# Mutating a nanobody against a Burkholderiaceae diguanylate cyclase

The nanobody covered a largely hydrophobic surface of its target, a diguanylate cyclase from Burkholderiaceae, where exposed β-strands lay beside helices and loops bearing acidic residues. All structures and binding effects described here were computed, and none was measured.

Target sequence, possibly a single domain: MIVLDVDGLKAVNDLRGHAAGDQLIRAAANMLQSTLRDGTDHVFRIGGDEFAVVIDAPTFNMERWVEDRAQSWRGEIRRIGFPEAGISWGTARFSEANGTIDGWVSLADQRMYTAKRTAAVHR

Starting nanobody: QVQLVESGGGLVQAGGSLRLSCAASGFTDIPLLMAWYRQAPGKEREWVAAILVVFNVTKYADSVKGRFTISRDNAKNTVYLQMNSLKPEDTAVYYCYVMAAGRYWGQGTQVTVSA

A model of the two together, with the target as the first chain:
């Protein structure tokens, strides 16, 4: 499971209007979905600027999978006109979660929140 | 032991409605995701609708948006698919899918929509 946040959406909305913010969110959703297997993996919008990505039966390291794509995703956001925006994310495997679904989701969300705070400090 | 039992399929005329049910039992925790898939004769199985249980958010295939509604009854651990404005193209076997610690499929229920 991967939880992602689009950083800087509020700033885009405030500086460029809500139509620009909507464009950014739609672009992020399309970008995430385009990297997934249709009908097997799913992207859900779980908040205004948050997504959950469910990868069915991953045989690969999800952290490395996201890391390998994160620069491409950030580059695409810049290319479509949002250089002030970014992506923060957290991953969790079920094996890390003490055998509960709630623990699994909470771990991914906590890791995403920690990454978001670290990125905000360095801006 | 985990079991998924679909029901509510049948024959209906175009423009009609059906409600599919999937009774889930034997789970020790809440599921992460519950979904409906369908397979028409001679076609590959395709995703129809999903609910991400922890966040209570839903997602639909474009072909069914606005016509179908997925929902869950927590008390009965049952997922539903309300199918409205049915078309002949909706004719398929409908499968319940649950992702939890494992991945589980129901046996399927036939939906037939006549012109």

Residues are numbered sequentially along each chain, without an antibody numbering scheme. In the starting model, binder L33, A50, L52, V57 and K59 gathered around target F44, while binder L32 lay against target V54, I101 and W104. Binder Y97, M99 and R103 met target D56. Each trial mutated the parent, meaning the best design up to that point, and was compared with it.

## Trial 1: G102I

Carrying G102I, the modelled complex appeared about as stable as the parent. Neither glycine nor isoleucine at this CDR3 position held a steady contact with the target, so the added hydrophobic bulk apparently found no partner. Binder R103 lost its contact with target A57. The parent was kept.

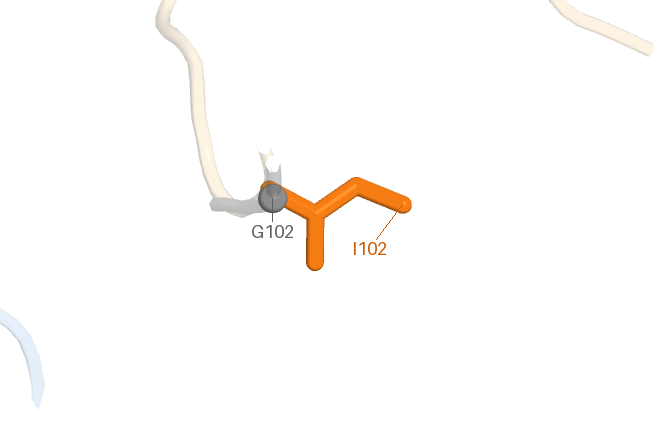
G102I, with no target residue near enough to draw; close-ups show the old side chain in gray, the new one in orange and target residues in blue. Throughout, dashed lines are the polar contacts of just the one model drawn; the description keeps to bonds found in a majority of the models.

## Trial 2: L32I+R103Y

The binder bearing L32I+R103Y was predicted to hold the target less well than the parent. In CDR1, I32 kept target W104 and reached F94 but gave up V54 and I101. In CDR3, Y103 replaced the salt bridge to target D56 with a hydrogen bond to the backbone of target A57. Smaller shifts followed elsewhere, including the separation of binder A101 from target F94. Either mutation could have caused the decline, and both were dropped.

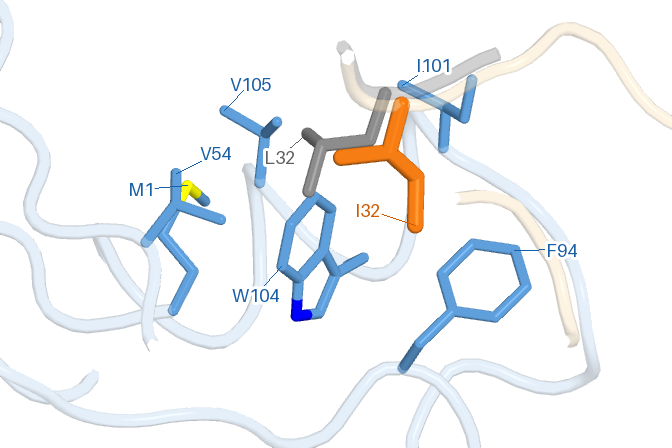
L32I among target V54, F94, I101 and W104.

## Trial 3: V57E+A100L

Predicted affinity for the V57E+A100L variant fell sharply, and the binder could not be placed reliably. In the parent, V57 of CDR2 rested on target F44 and I46, whereas A100 of CDR3 only grazed target I101. A carboxylate would suit that hydrophobic patch poorly, although the larger leucine may also have interfered. Neither was retained.

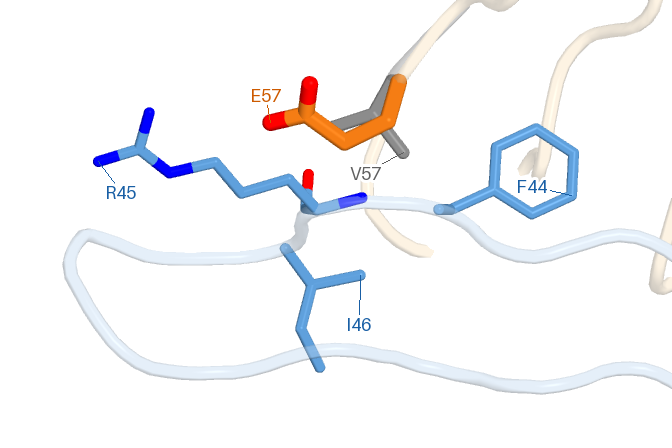
V57E beside target F44, R45 and I46.

## Trial 4: V57I+R103G

With V57I+R103G, the computed complex appeared more stable than the parent. I57 covered target F44 and I46 as valine had, with a slightly larger side chain. G103 gave up the salt bridge to target D56 and hydrogen-bonded to it through the backbone. Binder Y97 and W105 gained contact with target T40 and binder M99 with target I55, while binder A50 left target F44.

Removing the arginine may have let CDR3 settle closer, but this trial could not apportion the gain between the mutations. The variant became the parent.

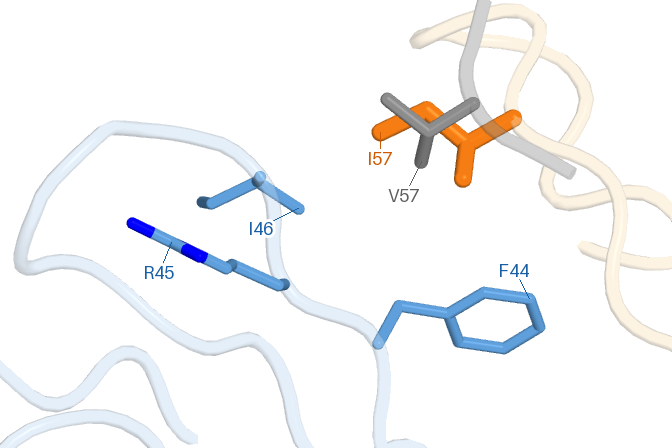
V57I next to target F44, R45 and I46.

## Trial 5: I57L

The I57L binder was expected to grip the target less firmly than the parent. Leucine touched the same target residues, F44 and I46, so the contacts did not explain the loss. A β-branched side chain may better suit the local backbone. Isoleucine was retained.

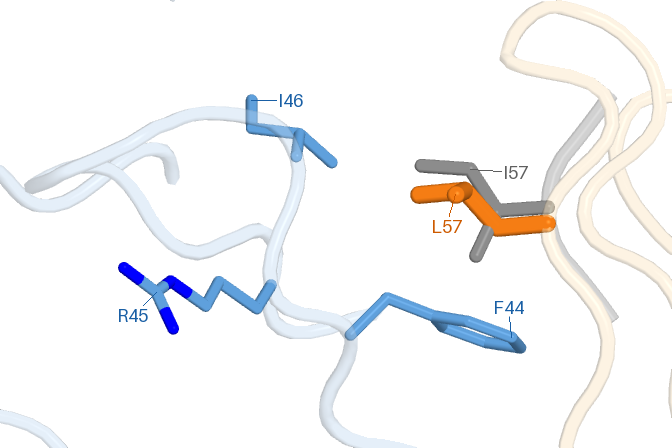
I57L with target F44, R45 and I46.

## Trial 6: I57T+G103K

Predicted affinity dropped steeply for I57T+G103K. Threonine, branched but smaller and more polar, kept target F44 and lost I46. K103 formed a salt bridge with target D56 in place of the backbone hydrogen bond. Binder Y97 and W105 left target T40, and binder M99 left target I55, undoing gains from trial 4. New contacts of binder L32 with target M1 and binder A50 with target F44 evidently did not compensate. The pair was discarded without either mutation being singled out.

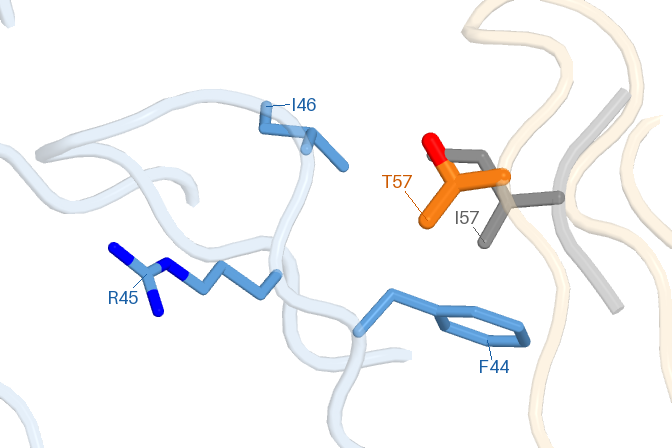
I57T near target F44, R45 and I46.

## Trial 7: L33D

Carrying L33D, the complex was predicted to be far less stable than the parent, and its arrangement became uncertain. L33 of CDR1 had lain against target H42 and F44 on the exposed strands. Aspartate probably removed hydrophobic cover while introducing a charge that was costly to bury. Leucine stayed.

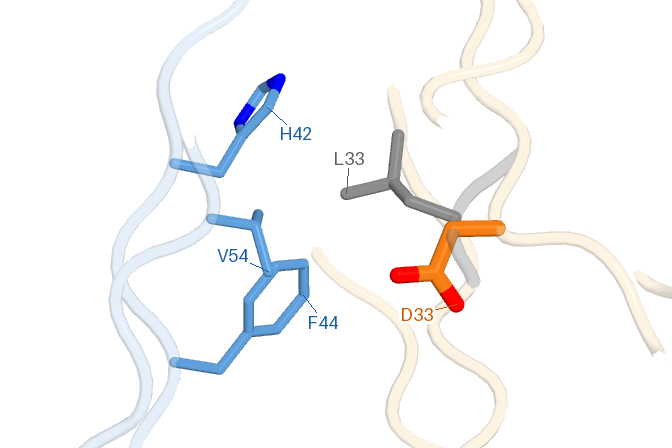
L33D laid onto the parent's pose, with target H42, F44 and V54.

## Trial 8: L32I

The binder bearing L32I alone was predicted to bind more weakly than the parent. As in trial 2, isoleucine kept target W104 but lost V54 and I101. Binder D29 also lost its hydrogen bond to the backbone of target I101. Since the isomers are similarly hydrophobic, the difference probably lay in shape, with leucine branching farther out and spanning the site better. The mutation was dropped.

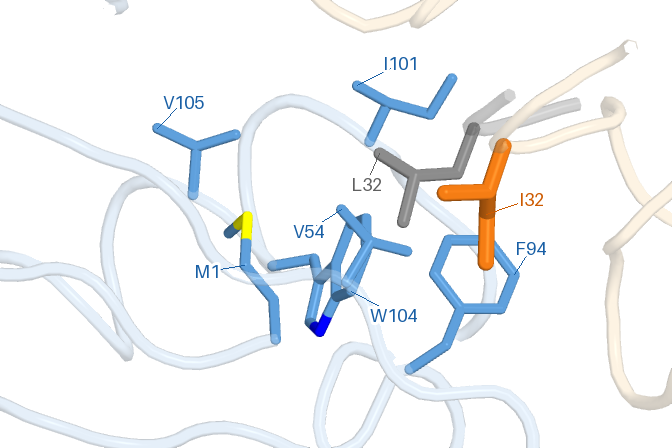
L32I surrounded by target V54, F94, I101 and W104.

## Trial 9: A101W

Predicted affinity for A101W went down substantially. Tryptophan at this CDR3 position contacted target F94, just as alanine had, and found no further partner. Meanwhile binder D29 drew away from target I101, and binder M99 from target I55. The large ring may have propped the neighboring loops off the surface. Alanine was kept.

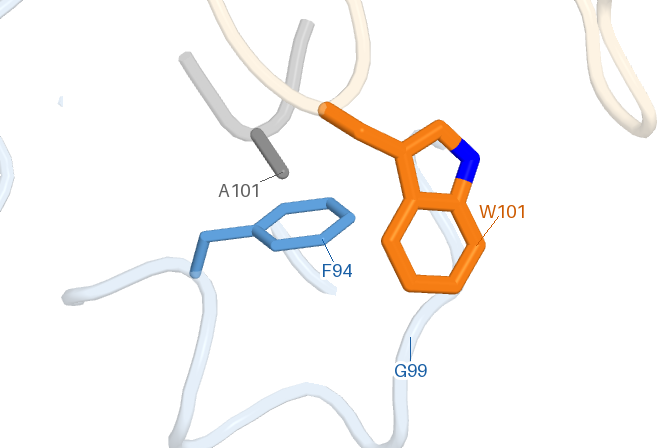
A101W beside target F94 and G99.

## Trial 10: Y97L+G103D

With Y97L+G103D, the modelled complex appeared much less stable than the parent and had no dependable geometry. Binder Y97 had rested on target T40 and hydrogen-bonded to target D56, which also engaged the backbone of binder G103. Leucine lacks the tyrosine hydroxyl, and aspartate would bring a like charge near target D56. Either could have disrupted this region, and both were rejected.

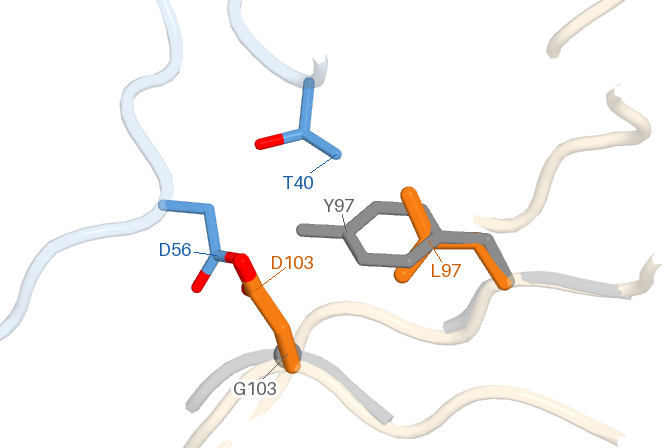
Y97L+G103D laid onto the parent's pose, with target T40 and D56.

## Trial 11: L32Y

The L32Y binder was computed to hold the target less well than the parent. Tyrosine retained target V54 and W104 but lost I101. Binder D29 also lost target I101, including the backbone hydrogen bond, and binder A101 left target F94. Binder L33 and L52 gained target V54, and binder V54 gained target I101, suggesting that the interface shifted to accommodate the ring. Like isoleucine, tyrosine seemed to fit less well than leucine, which remained.

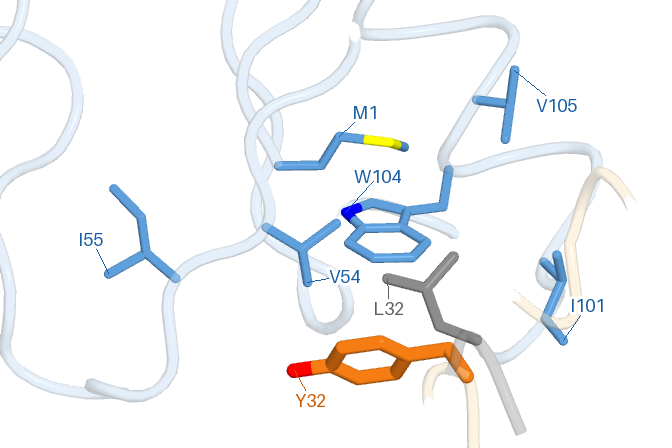
L32Y among target V54, I55, I101 and W104.

## Trial 12: L52Y+F55G

Predicted affinity fell heavily for L52Y+F55G, with no credible placement of the binder. In the parent's CDR2, L52 met target F44, and F55 bridged target I46 and V105. Glycine removed the bridging ring, while tyrosine may have crowded target F44. Their effects could not be separated, and neither was carried forward.

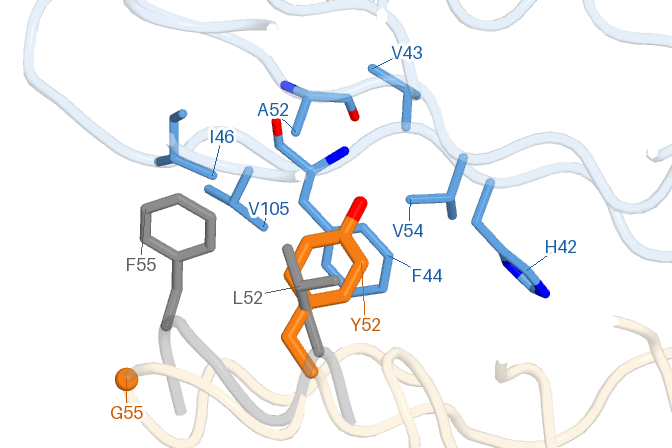
L52Y+F55G laid onto the parent's pose, with target residues including F44, I46, V54 and V105.

## Trial 13: I30R

Carrying I30R, the complex was predicted to be more stable than the parent. I30 of CDR1 had only brushed target I101, whereas arginine formed a salt bridge with target D102. No other contact changes were seen. The likely benefit was an added charge pair at the rim, obtained without disturbing the hydrophobic center. This variant became the parent.

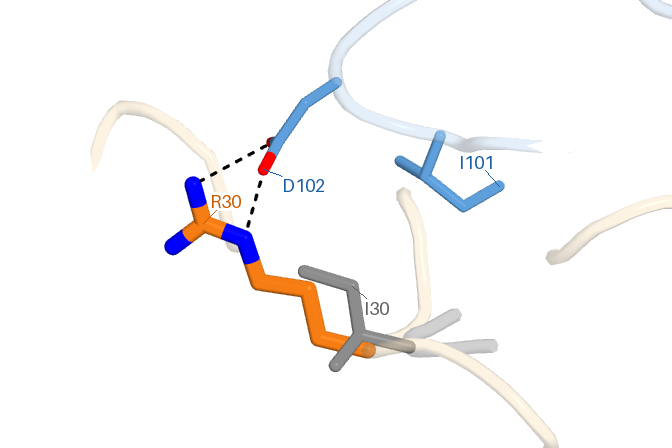
I30R next to target I101 and D102.

## Trial 14: A100R

The binder bearing A100R was expected to bind less tightly than the parent. Alanine had made glancing contact with target I101 and W104. Arginine lay more fully against target I101 but formed no salt bridge, and binder D29 lost its side-chain packing against that residue. Unlike R30, this arginine seemingly displaced a neighbor without finding a countercharge. It was not kept.

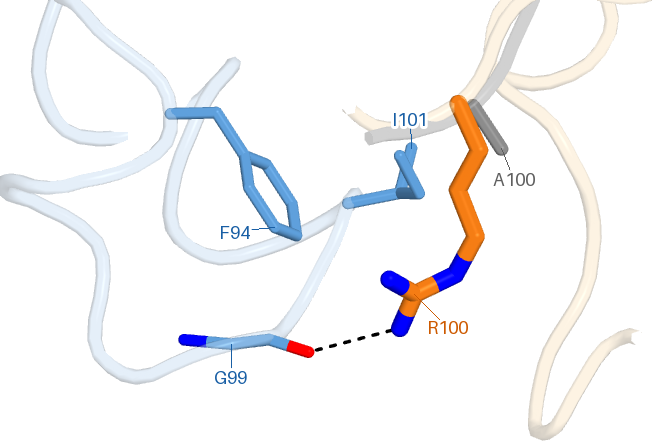
A100R near target F94, G99 and I101.

## Trial 15: L52G

Predicted affinity for L52G declined sharply, and the binding mode was no longer well defined. Glycine removed the side chain that had rested on target F44, probably leaving a gap and loosening CDR2. This isolated change showed that position 52 mattered even with binder F55 intact. Leucine was retained.

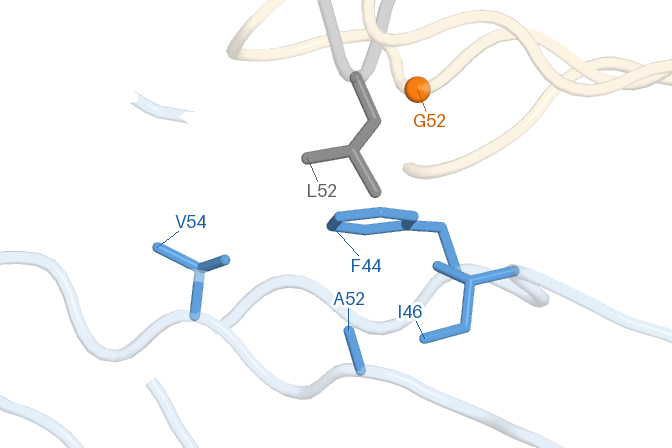
L52G laid onto the parent's pose, with target F44, I46, A52 and V54.

## Trial 16: G102I

With G102I, the computed complex appeared more stable than the parent. Isoleucine, like glycine, only skimmed target D56, but binder M99 gained contact with target W104. The benefit may therefore have been indirect, through the shape of CDR3. The same mutation had been neutral in trial 1, before I30R, V57I and the adjacent R103G were present, so its value depended on the background. The variant became the parent.

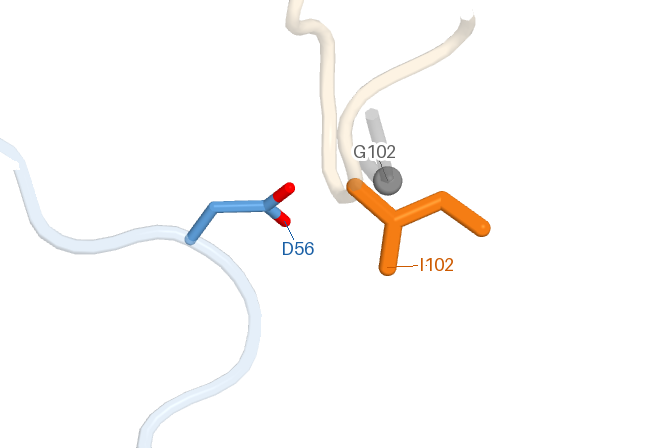
G102I beside target D56.

## Trial 17: G103R

The G103R binder was predicted to hold the target far less well than the parent. Restoring arginine recovered the salt bridge to target D56 at the expense of the backbone hydrogen bond. Binder Y37 and Y97 lost target T40, and binder M99 lost target W104. Together with trials 4 and 6, this suggested that a long side chain here hindered close seating by more than its salt bridge repaid. Glycine was kept.

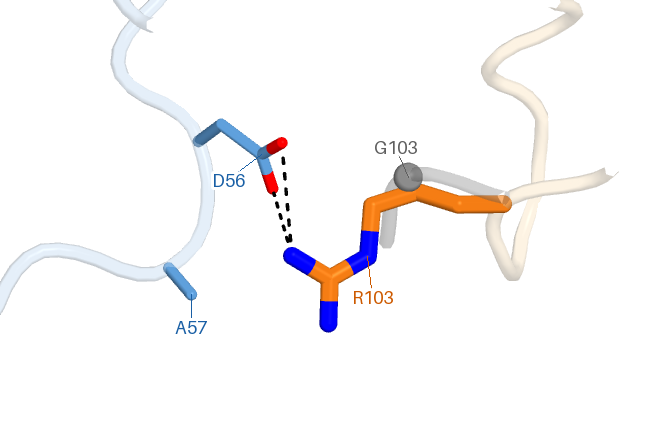
G103R with target D56 and A57.

## The resulting design

The best design was that of trial 16, carrying I30R+V57I+G102I+R103G. Its predicted binding was far better than that of the starting nanobody, and its interface was modelled with confidence.

Final sequence: QVQLVESGGGLVQAGGSLRLSCAASGFTDRPLLMAWYRQAPGKEREWVAAILVVFNITKYADSVKGRFTISRDNAKNTVYLQMNSLKPEDTAVYYCYVMAAIGYWGQGTQVTVSA

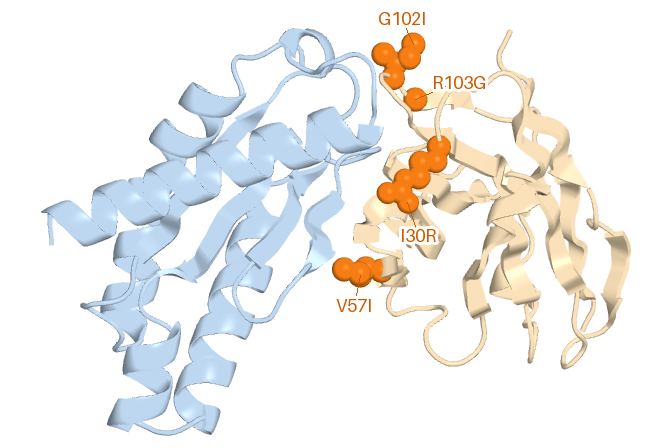
The whole final complex, with the target in pale blue, the binder in pale orange and side chains that differ from the start as orange spheres.

## What the predictions favored on this target

The predictions favored well-fitted hydrophobic side chains over the target's exposed strands and adjoining helix. Binder L33 and L52 covered target F44, and binder L32 spanned target V54, I101 and W104. Isoleucine was preferred to leucine at binder position 57, beside target I46. Binder F55 bridged target I46 and V105, although it was never mutated alone.

Around target D56, the models favored a closely seated CDR3, with hydrogen bonds from binder Y97 and the backbone of G103, and with binder M99 reaching target W104. Isoleucine at binder position 102 helped only in the later background. At the rim, arginine at binder position 30 paired usefully with target D102.

The predictions argued against acidic residues over the hydrophobic patch, removal of the binder's L52 side chain, isoleucine or tyrosine at position 32, and bulky replacements for its A100 and A101. They also disfavored a long basic side chain at binder position 103, where a salt bridge came at the cost of the surrounding fit.